The target is a stress protein (general stress protein 26) from Paracoccaceae, possibly a single domain of it: MADTKLAQTDPKAALWKQLGKLRAGMLGVEGSGQHMQPMSHHCDEAAAKLWFLTKRSTDLFRAIGPSSTAHFCIIAHDEDFHACLSGHIAEETDRAKLDEMWNPVVAAWFEGKDDPDLVMVSVKLRSAAIWASTSSTARFAYEIAKANVTDSDPEVGVHNVVTFA

The starting binder is a 118-residue nanobody: QLQLVESGGGLVQAGGSLRLSCTASGSSKLMGWFRQGPGKEREFVASIVTRRGTTYYADSVKGRFTISRDNAKNTLYLQMNSLKSEDTAVYYCAALTGYDISFYRTHWGKGTRVTVSS

In silico complex, binder last:
Amino acid sequence: MADTKLAQTDPKAALWKQLGKLRAGMLGVEGSGQHMQPMSHHCDEAAAKLWFLTKRSTDLFRAIGPSSTAHFCIIAHDEDFHACLSGHIAEETDRAKLDEMWNPVVAAWFEGKDDPDLVMVSVKLRSAAIWASTSSTARFAYEIAKANVTDSDPEVGVHNVVTFA
Amino acid sequence: QLQLVESGGGLVQAGGSLRLSCTASGSSKLMGWFRQGPGKEREFVASIVTRRGTTYYADSVKGRFTISRDNAKNTLYLQMNSLKSEDTAVYYCAALTGYDISFYRTHWGKGTRVTVSS
């Protein structure tokens, strides 16, 4: 409801809000022949990027070429917001960004910041498709009841495609 | 299901010390302490990476609290010294298990109450 209205008026802001609420989504490299996998994203709204830490020894990393496109899909916990983001995926070596992303959870999986299996990957966003709908059972029942009284279709959701510069 | 049981909470005067314990039913990658004061959100206190023993502390407790672990007993400790009234909270043990950075689960204990009186 609040997110549905925001998705109508400022779909990019709605997208970044939802990305900030979620710990992970499904990431895949287009054309790789691999299934998408869960990946914990770090949002960078100013750069229009998502950042990820992963292992060099993974099939995901091996699928990344110089011109690779990736897709990242999210579903909100209440199932009232879905999005598919698309953009250029690349390995990154920015030490300052790694320092920013480093925390105790990351440290549990790597032998420090110089671990040779540690790799940082970004997705520079080009576009996203967004589906937002009524998030509340009470709101859904209200819209159905209102539609029956007014002979109108319920206002239950929006669909948008957004682009990034 | 990993189970975490905290103990050692209680009432202590400001400037005093208290030692919290958390026993885990199995192994984990990371263990730590969080706390929640009255009317506040749960906040990070300290953590220790199980394999390497690397520790992390919130700025508000650095120099006063020490986290440690007995690997043989799967037991986590928090030594709290120079306690202040602002340290009054329910302290929760947490542990992280899983296969990689993208797919893990956090487990929580039920908490142990620490009250610091003036």

The site spans a helical stretch of the target, P104 to W109, its flanking loops, and a neighbouring strand and loop surface. From the nanobody's CDR1, K29 rests on target W109 and L30 on target P104 and V105. In the CDR2 region, V49 and Y56 lie against the helix, while R51 and R52 form salt bridges with target E111. CDR3 contributes L96, I101, S102 and Y104.

Numbering is sequential along each chain rather than by an antibody scheme. All structures and binding effects here are computed, not measured. Each mutant is made from the best design so far, called the template, and compared with it. Mutations are always in the nanobody.

## Mutant 1: Y99->F

Y99->F, in CDR3, leaves predicted affinity about the same. Both rings only graze target W109, so the tyrosine hydroxyl appears to contribute little. The starting design remains the template.

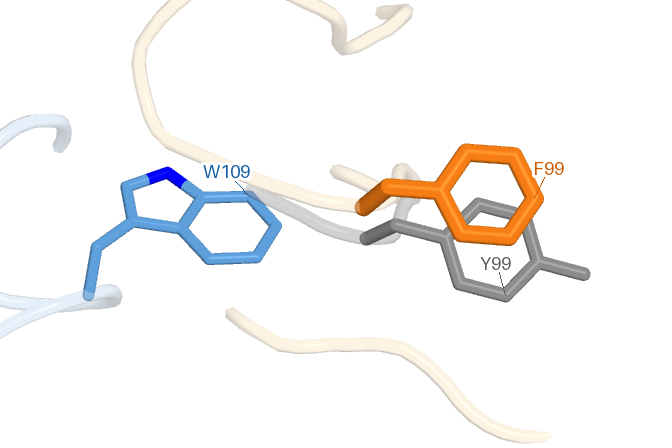
Y99->F beside target W109, with the old side chain in gray, the new one in orange and the target in blue. In every panel, a dashed line is a polar contact in that particular model; the discussion ignores those that don't recur across predictions.

## Mutant 2: R51->K and Y99->D

Combining R51->K with Y99->D has no clear effect on predicted binding. Lysine keeps the positive charge but loses the salt bridge to target E111, and D99 stays at the margin of target W109. Elsewhere, binder I101 gains contact with target V105, and binder S102 forms backbone hydrogen bonds with target S40. These gains may offset the loss. Neither mutation is kept.

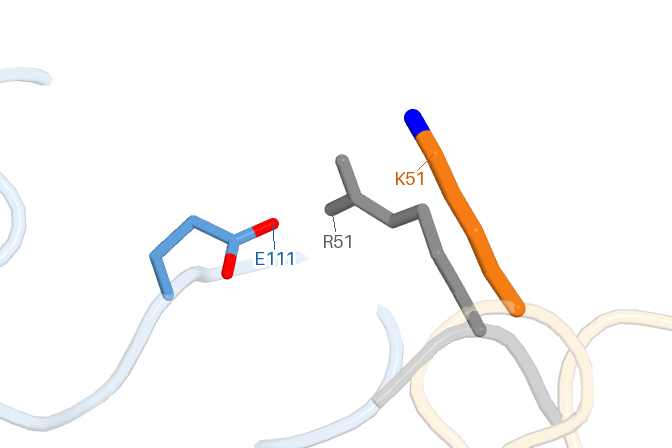
R51->K shown with target E111.

## Mutant 3: K29->M, V49->M and Y104->E

The mutant carrying K29->M, V49->M and Y104->E is predicted to bind worse and is dropped. In the template, K29 contacts target W109, V49 covers target A107 and A108, and Y104 lies on target R23 and V105. The mutant cannot be placed reliably on the target, so its contacts are unknown and no single mutation can be blamed.

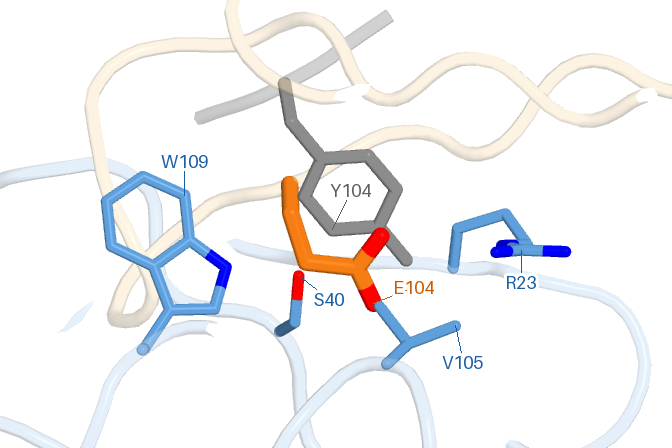
Y104->E with target R23, S40, V105 and W109.

## Mutant 4: Y56->V

Predicted affinity falls with Y56->V, so the tyrosine stays. Its ring lies against target P104 and A107, near the start of the helix. There is no dependable model of the mutant complex, but a short, branched valine probably cannot cover the same surface.

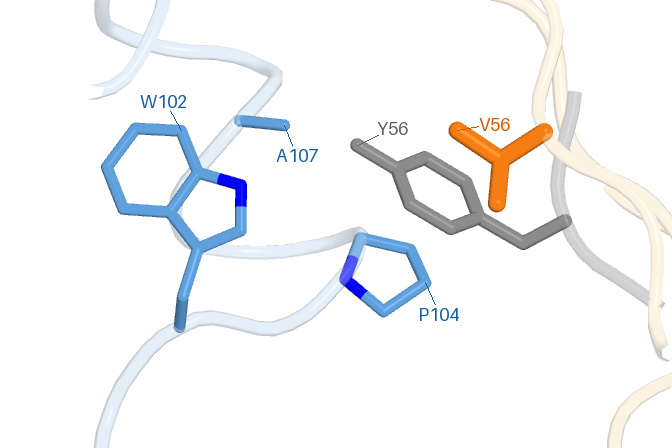
Y56->V with target W102, P104 and A107.

## Mutant 5: Y104->D

Y104->D is predicted to impair binding and is discarded. Tyrosine offers a broad face to target R23 and V105. Aspartate might seem a natural partner for the arginine, but it is short and poorly suited to a nonpolar valine. Lost packing is a plausible cause, although the mutant's placement is too uncertain to confirm it.

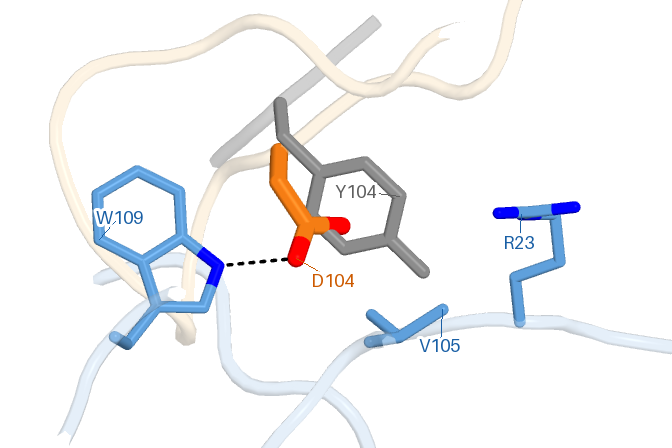
Y104->D with target R23, V105 and W109.

## Mutant 6: Y56->W

Y56->W is predicted to improve binding. Where tyrosine touches target P104 and A107, tryptophan spreads over target W102, N103 and P104, reaching the loop before the helix. The larger ring probably covers this surface more fully, which also fits the result with valine. Binder I101 loses contact with target L53, evidently a tolerable cost. This mutant becomes the template.

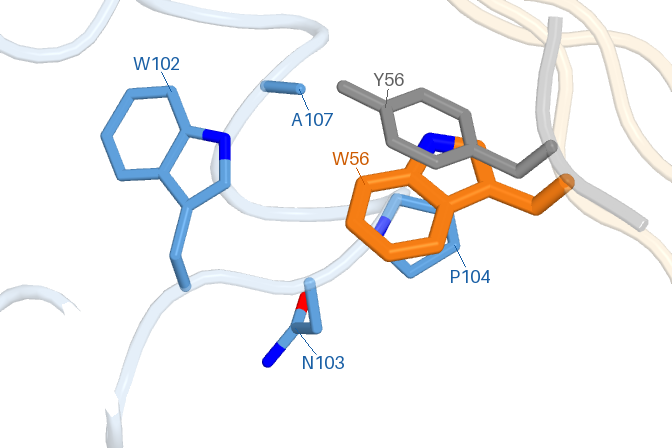
Y56->W with target W102, N103, P104 and A107.

## Mutant 7: D100->F

With D100->F in CDR3, predicted affinity holds steady. Aspartate only brushes target W109, whereas phenylalanine lies against target T54, K55, W109 and F110. Binder S102 also shifts its hydrogen bond from the backbone of target S40 to that of P38, while packing against S40. The added contacts bring no clear benefit, for reasons the model does not reveal, and the mutation is not kept.

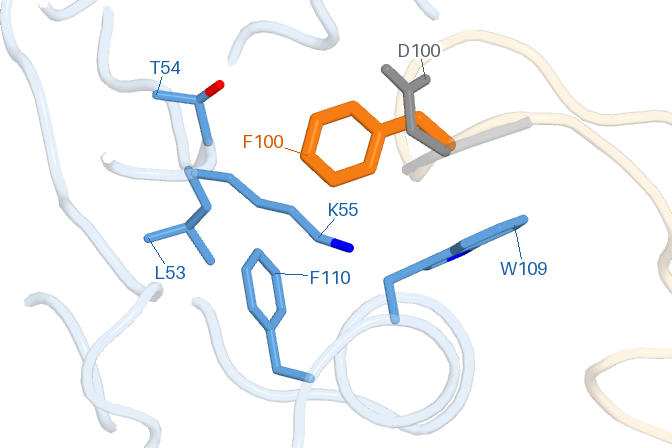
D100->F with target L53, T54, K55, W109 and F110.

## Mutant 8: I101->E and S102->A

Predicted affinity rises when I101->E and S102->A are made together. Isoleucine contacts target V106 and W109 and uses its backbone to hydrogen-bond to target S40. Glutamate keeps the V106 contact and hydrogen-bonds to target S40 and H42. Next door, alanine gives up serine's bond to the target S40 backbone but fits against target P38, M39 and S40.

Glutamate may suit this mixed surface because its carbon stem can pack while its carboxylate accepts hydrogen bonds. The gain belongs to the pair, however, and both enter the template.

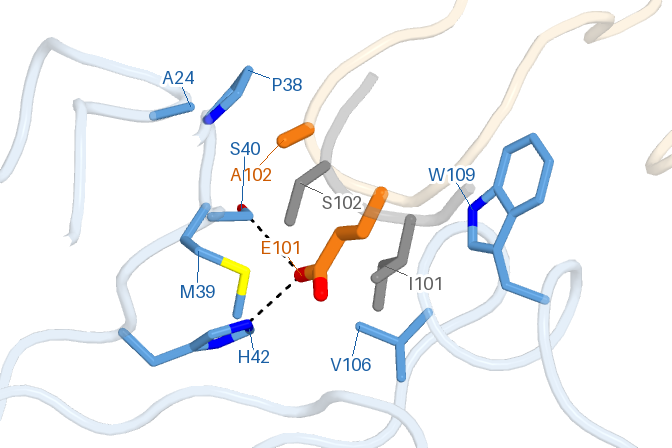
I101->E and S102->A with target residues including P38, M39, S40, H42, V106 and W109.

## Mutant 9: D100->S

D100->S makes little difference to predicted binding, and the template is unchanged. Serine, like aspartate, hardly reaches target W109. Binder E101 loses its hydrogen bond to target S40, which suggests that this bond alone is not decisive.

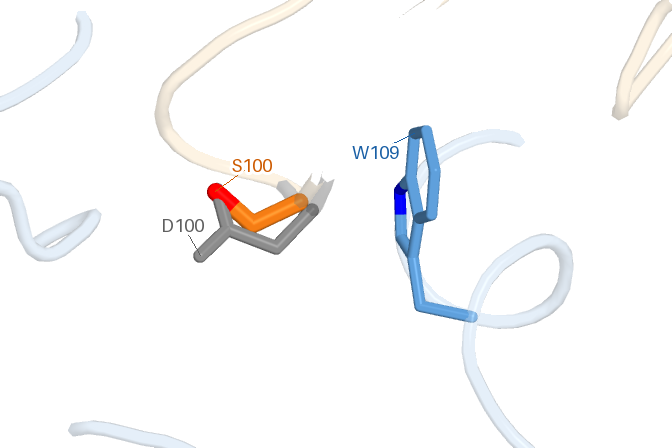
D100->S beside target W109.

## Mutant 10: R51->K and E101->A

Together, R51->K and E101->A are predicted to impair binding, and neither is kept. Lysine again fails to hold the salt bridge with target E111. Alanine cannot make glutamate's hydrogen bonds to target S40 and H42 and only skims the surface, while binder Y104 loses contact with target W109. Since R51->K is tolerated in mutant 2, E101->A is the likelier cause, though the backgrounds differ.

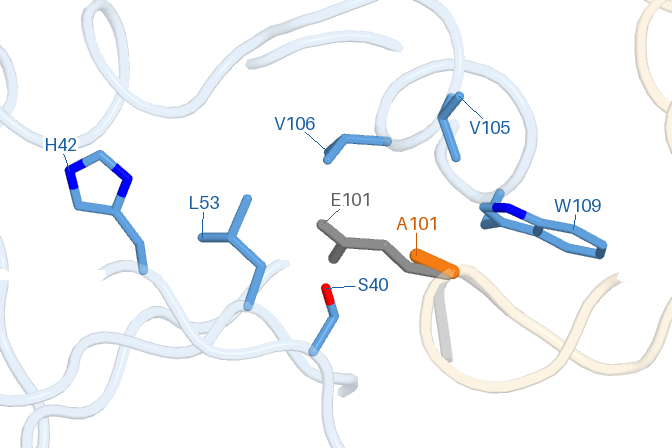
E101->A with target S40, H42, L53, V105, V106 and W109.

## Mutant 11: R52->H and A102->W

With R52->H and A102->W, the nanobody is predicted to bind far worse. Arginine lies on target E111 and G112; histidine keeps the E111 contact and hydrogen-bonds to the backbone of target A107 and F110. Tryptophan meets target P38, M39 and S40, as alanine does, and adds a backbone hydrogen bond to S40.

Binder E101, however, loses its bonds to target S40 and H42 and its contact with V106, settling against target W109. The bulky tryptophan may displace its neighbour, although the two mutations are not tested separately. Both are dropped.

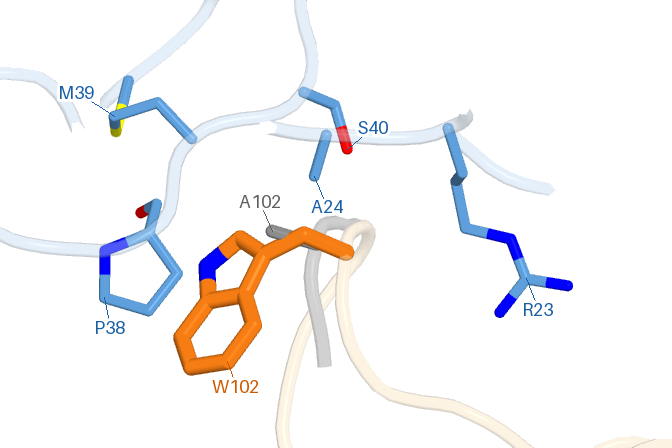
A102->W with target R23, A24, P38, M39 and S40.

## Mutant 12: W56->Y

Predicted affinity falls with the reversion W56->Y. Tyrosine retains target P104 but loses target W102 and N103. This mirrors mutant 6 and supports the idea that the wider ring matters even after CDR3 has changed. The template keeps W56.

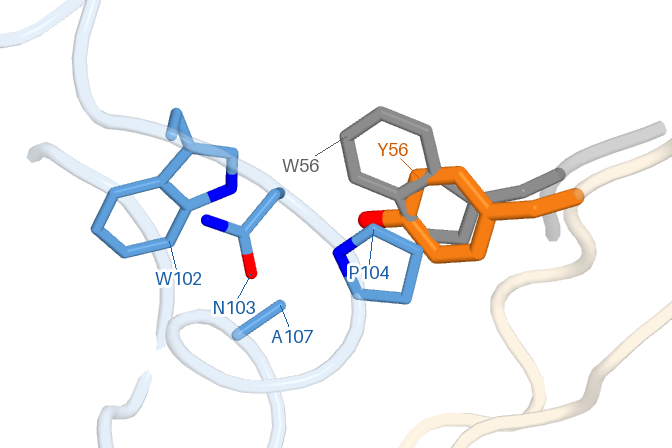
W56->Y with target W102, N103, P104 and A107.

## Mutant 13: R52->N, Y99->E and D100->S

The combination of R52->N, Y99->E and D100->S is predicted to improve binding, and all three are carried forward. Arginine's packing against target E111 and G112 gives way to light contact between asparagine and target F110 and E111. Binder positions 99 and 100 remain at the fringe of target W109. These contacts do not explain the gain. D100->S alone is neutral in mutant 9, pointing to the other mutations or a combined effect.

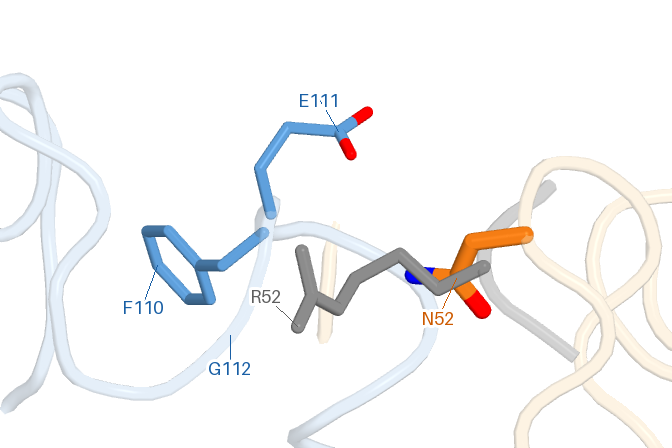
R52->N with target F110, E111 and G112.

## Mutant 14: T106->E

T106->E, near the end of CDR3, leaves predicted affinity essentially unchanged and is not adopted. Neither side chain makes lasting contact with the target, so the added charge probably has little to act on.

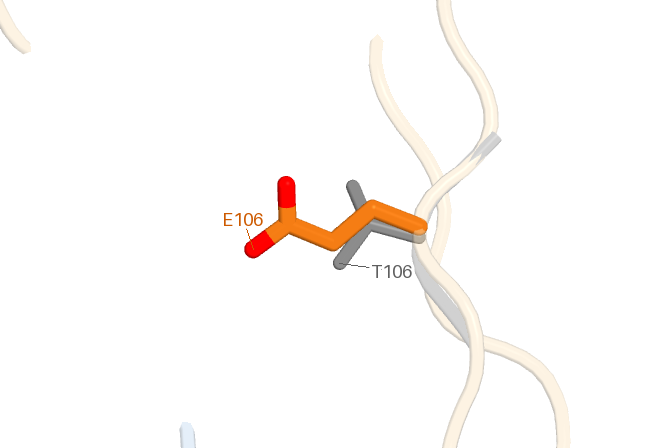
T106->E, with no target residue close enough to be drawn.

## Mutant 15: S47->T and F103->V

The mutant with S47->T and F103->V is predicted to bind better and becomes the template. At the edge of CDR2, serine scarcely reaches target P104, whereas threonine, with its extra methyl group, sits against it. In CDR3, phenylalanine has no stable target contact, but the smaller valine meets target P38. Both branched side chains find a nonpolar proline ring, and either or both may account for the gain.

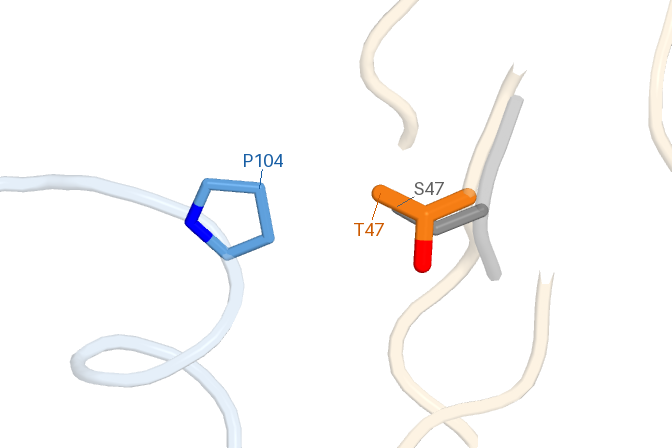
S47->T beside target P104.

## The final design

Mutant 15 is the best design overall and is predicted to bind far better than the start, with a confidently modelled interface. It carries S47->T, R52->N, Y56->W, Y99->E, D100->S, I101->E, S102->A and F103->V.

Final sequence: QLQLVESGGGLVQAGGSLRLSCTASGSSKLMGWFRQGPGKEREFVATIVTRNGTTWYADSVKGRFTISRDNAKNTLYLQMNSLKSEDTAVYYCAALTGESEAVYRTHWGKGTRVTVSS

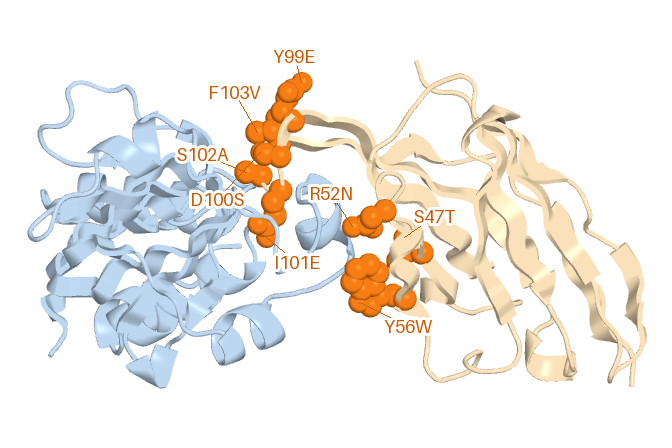
The final complex, with the target in pale blue, the binder in pale orange and the side chains that differ from the start as orange spheres.

## What this target wants

The predictions favor close, largely nonpolar packing along the target helix. Binder position 56 does best with tryptophan, beside target P104, which T47 also touches. Binder K29, L30, V49 and L96 cover more of the helix, and the aromatic Y104 spans target R23, V105 and W109. Binder position 51 needs arginine rather than lysine to hold the salt bridge to target E111, though that bridge's value is not isolated.

Around target P38 to H42, the favored CDR3 pattern is a hydrogen-bonding glutamate at 101, a small alanine at 102 and a compact valine at 103. Binder positions 99, 100 and 106 tolerate the single changes tried.

The predictions argue against shrinking binder residue 56 or placing an acidic residue at 104. Less directly, through paired mutations, they also argue against trimming E101 to alanine or crowding it with a bulky residue at 102.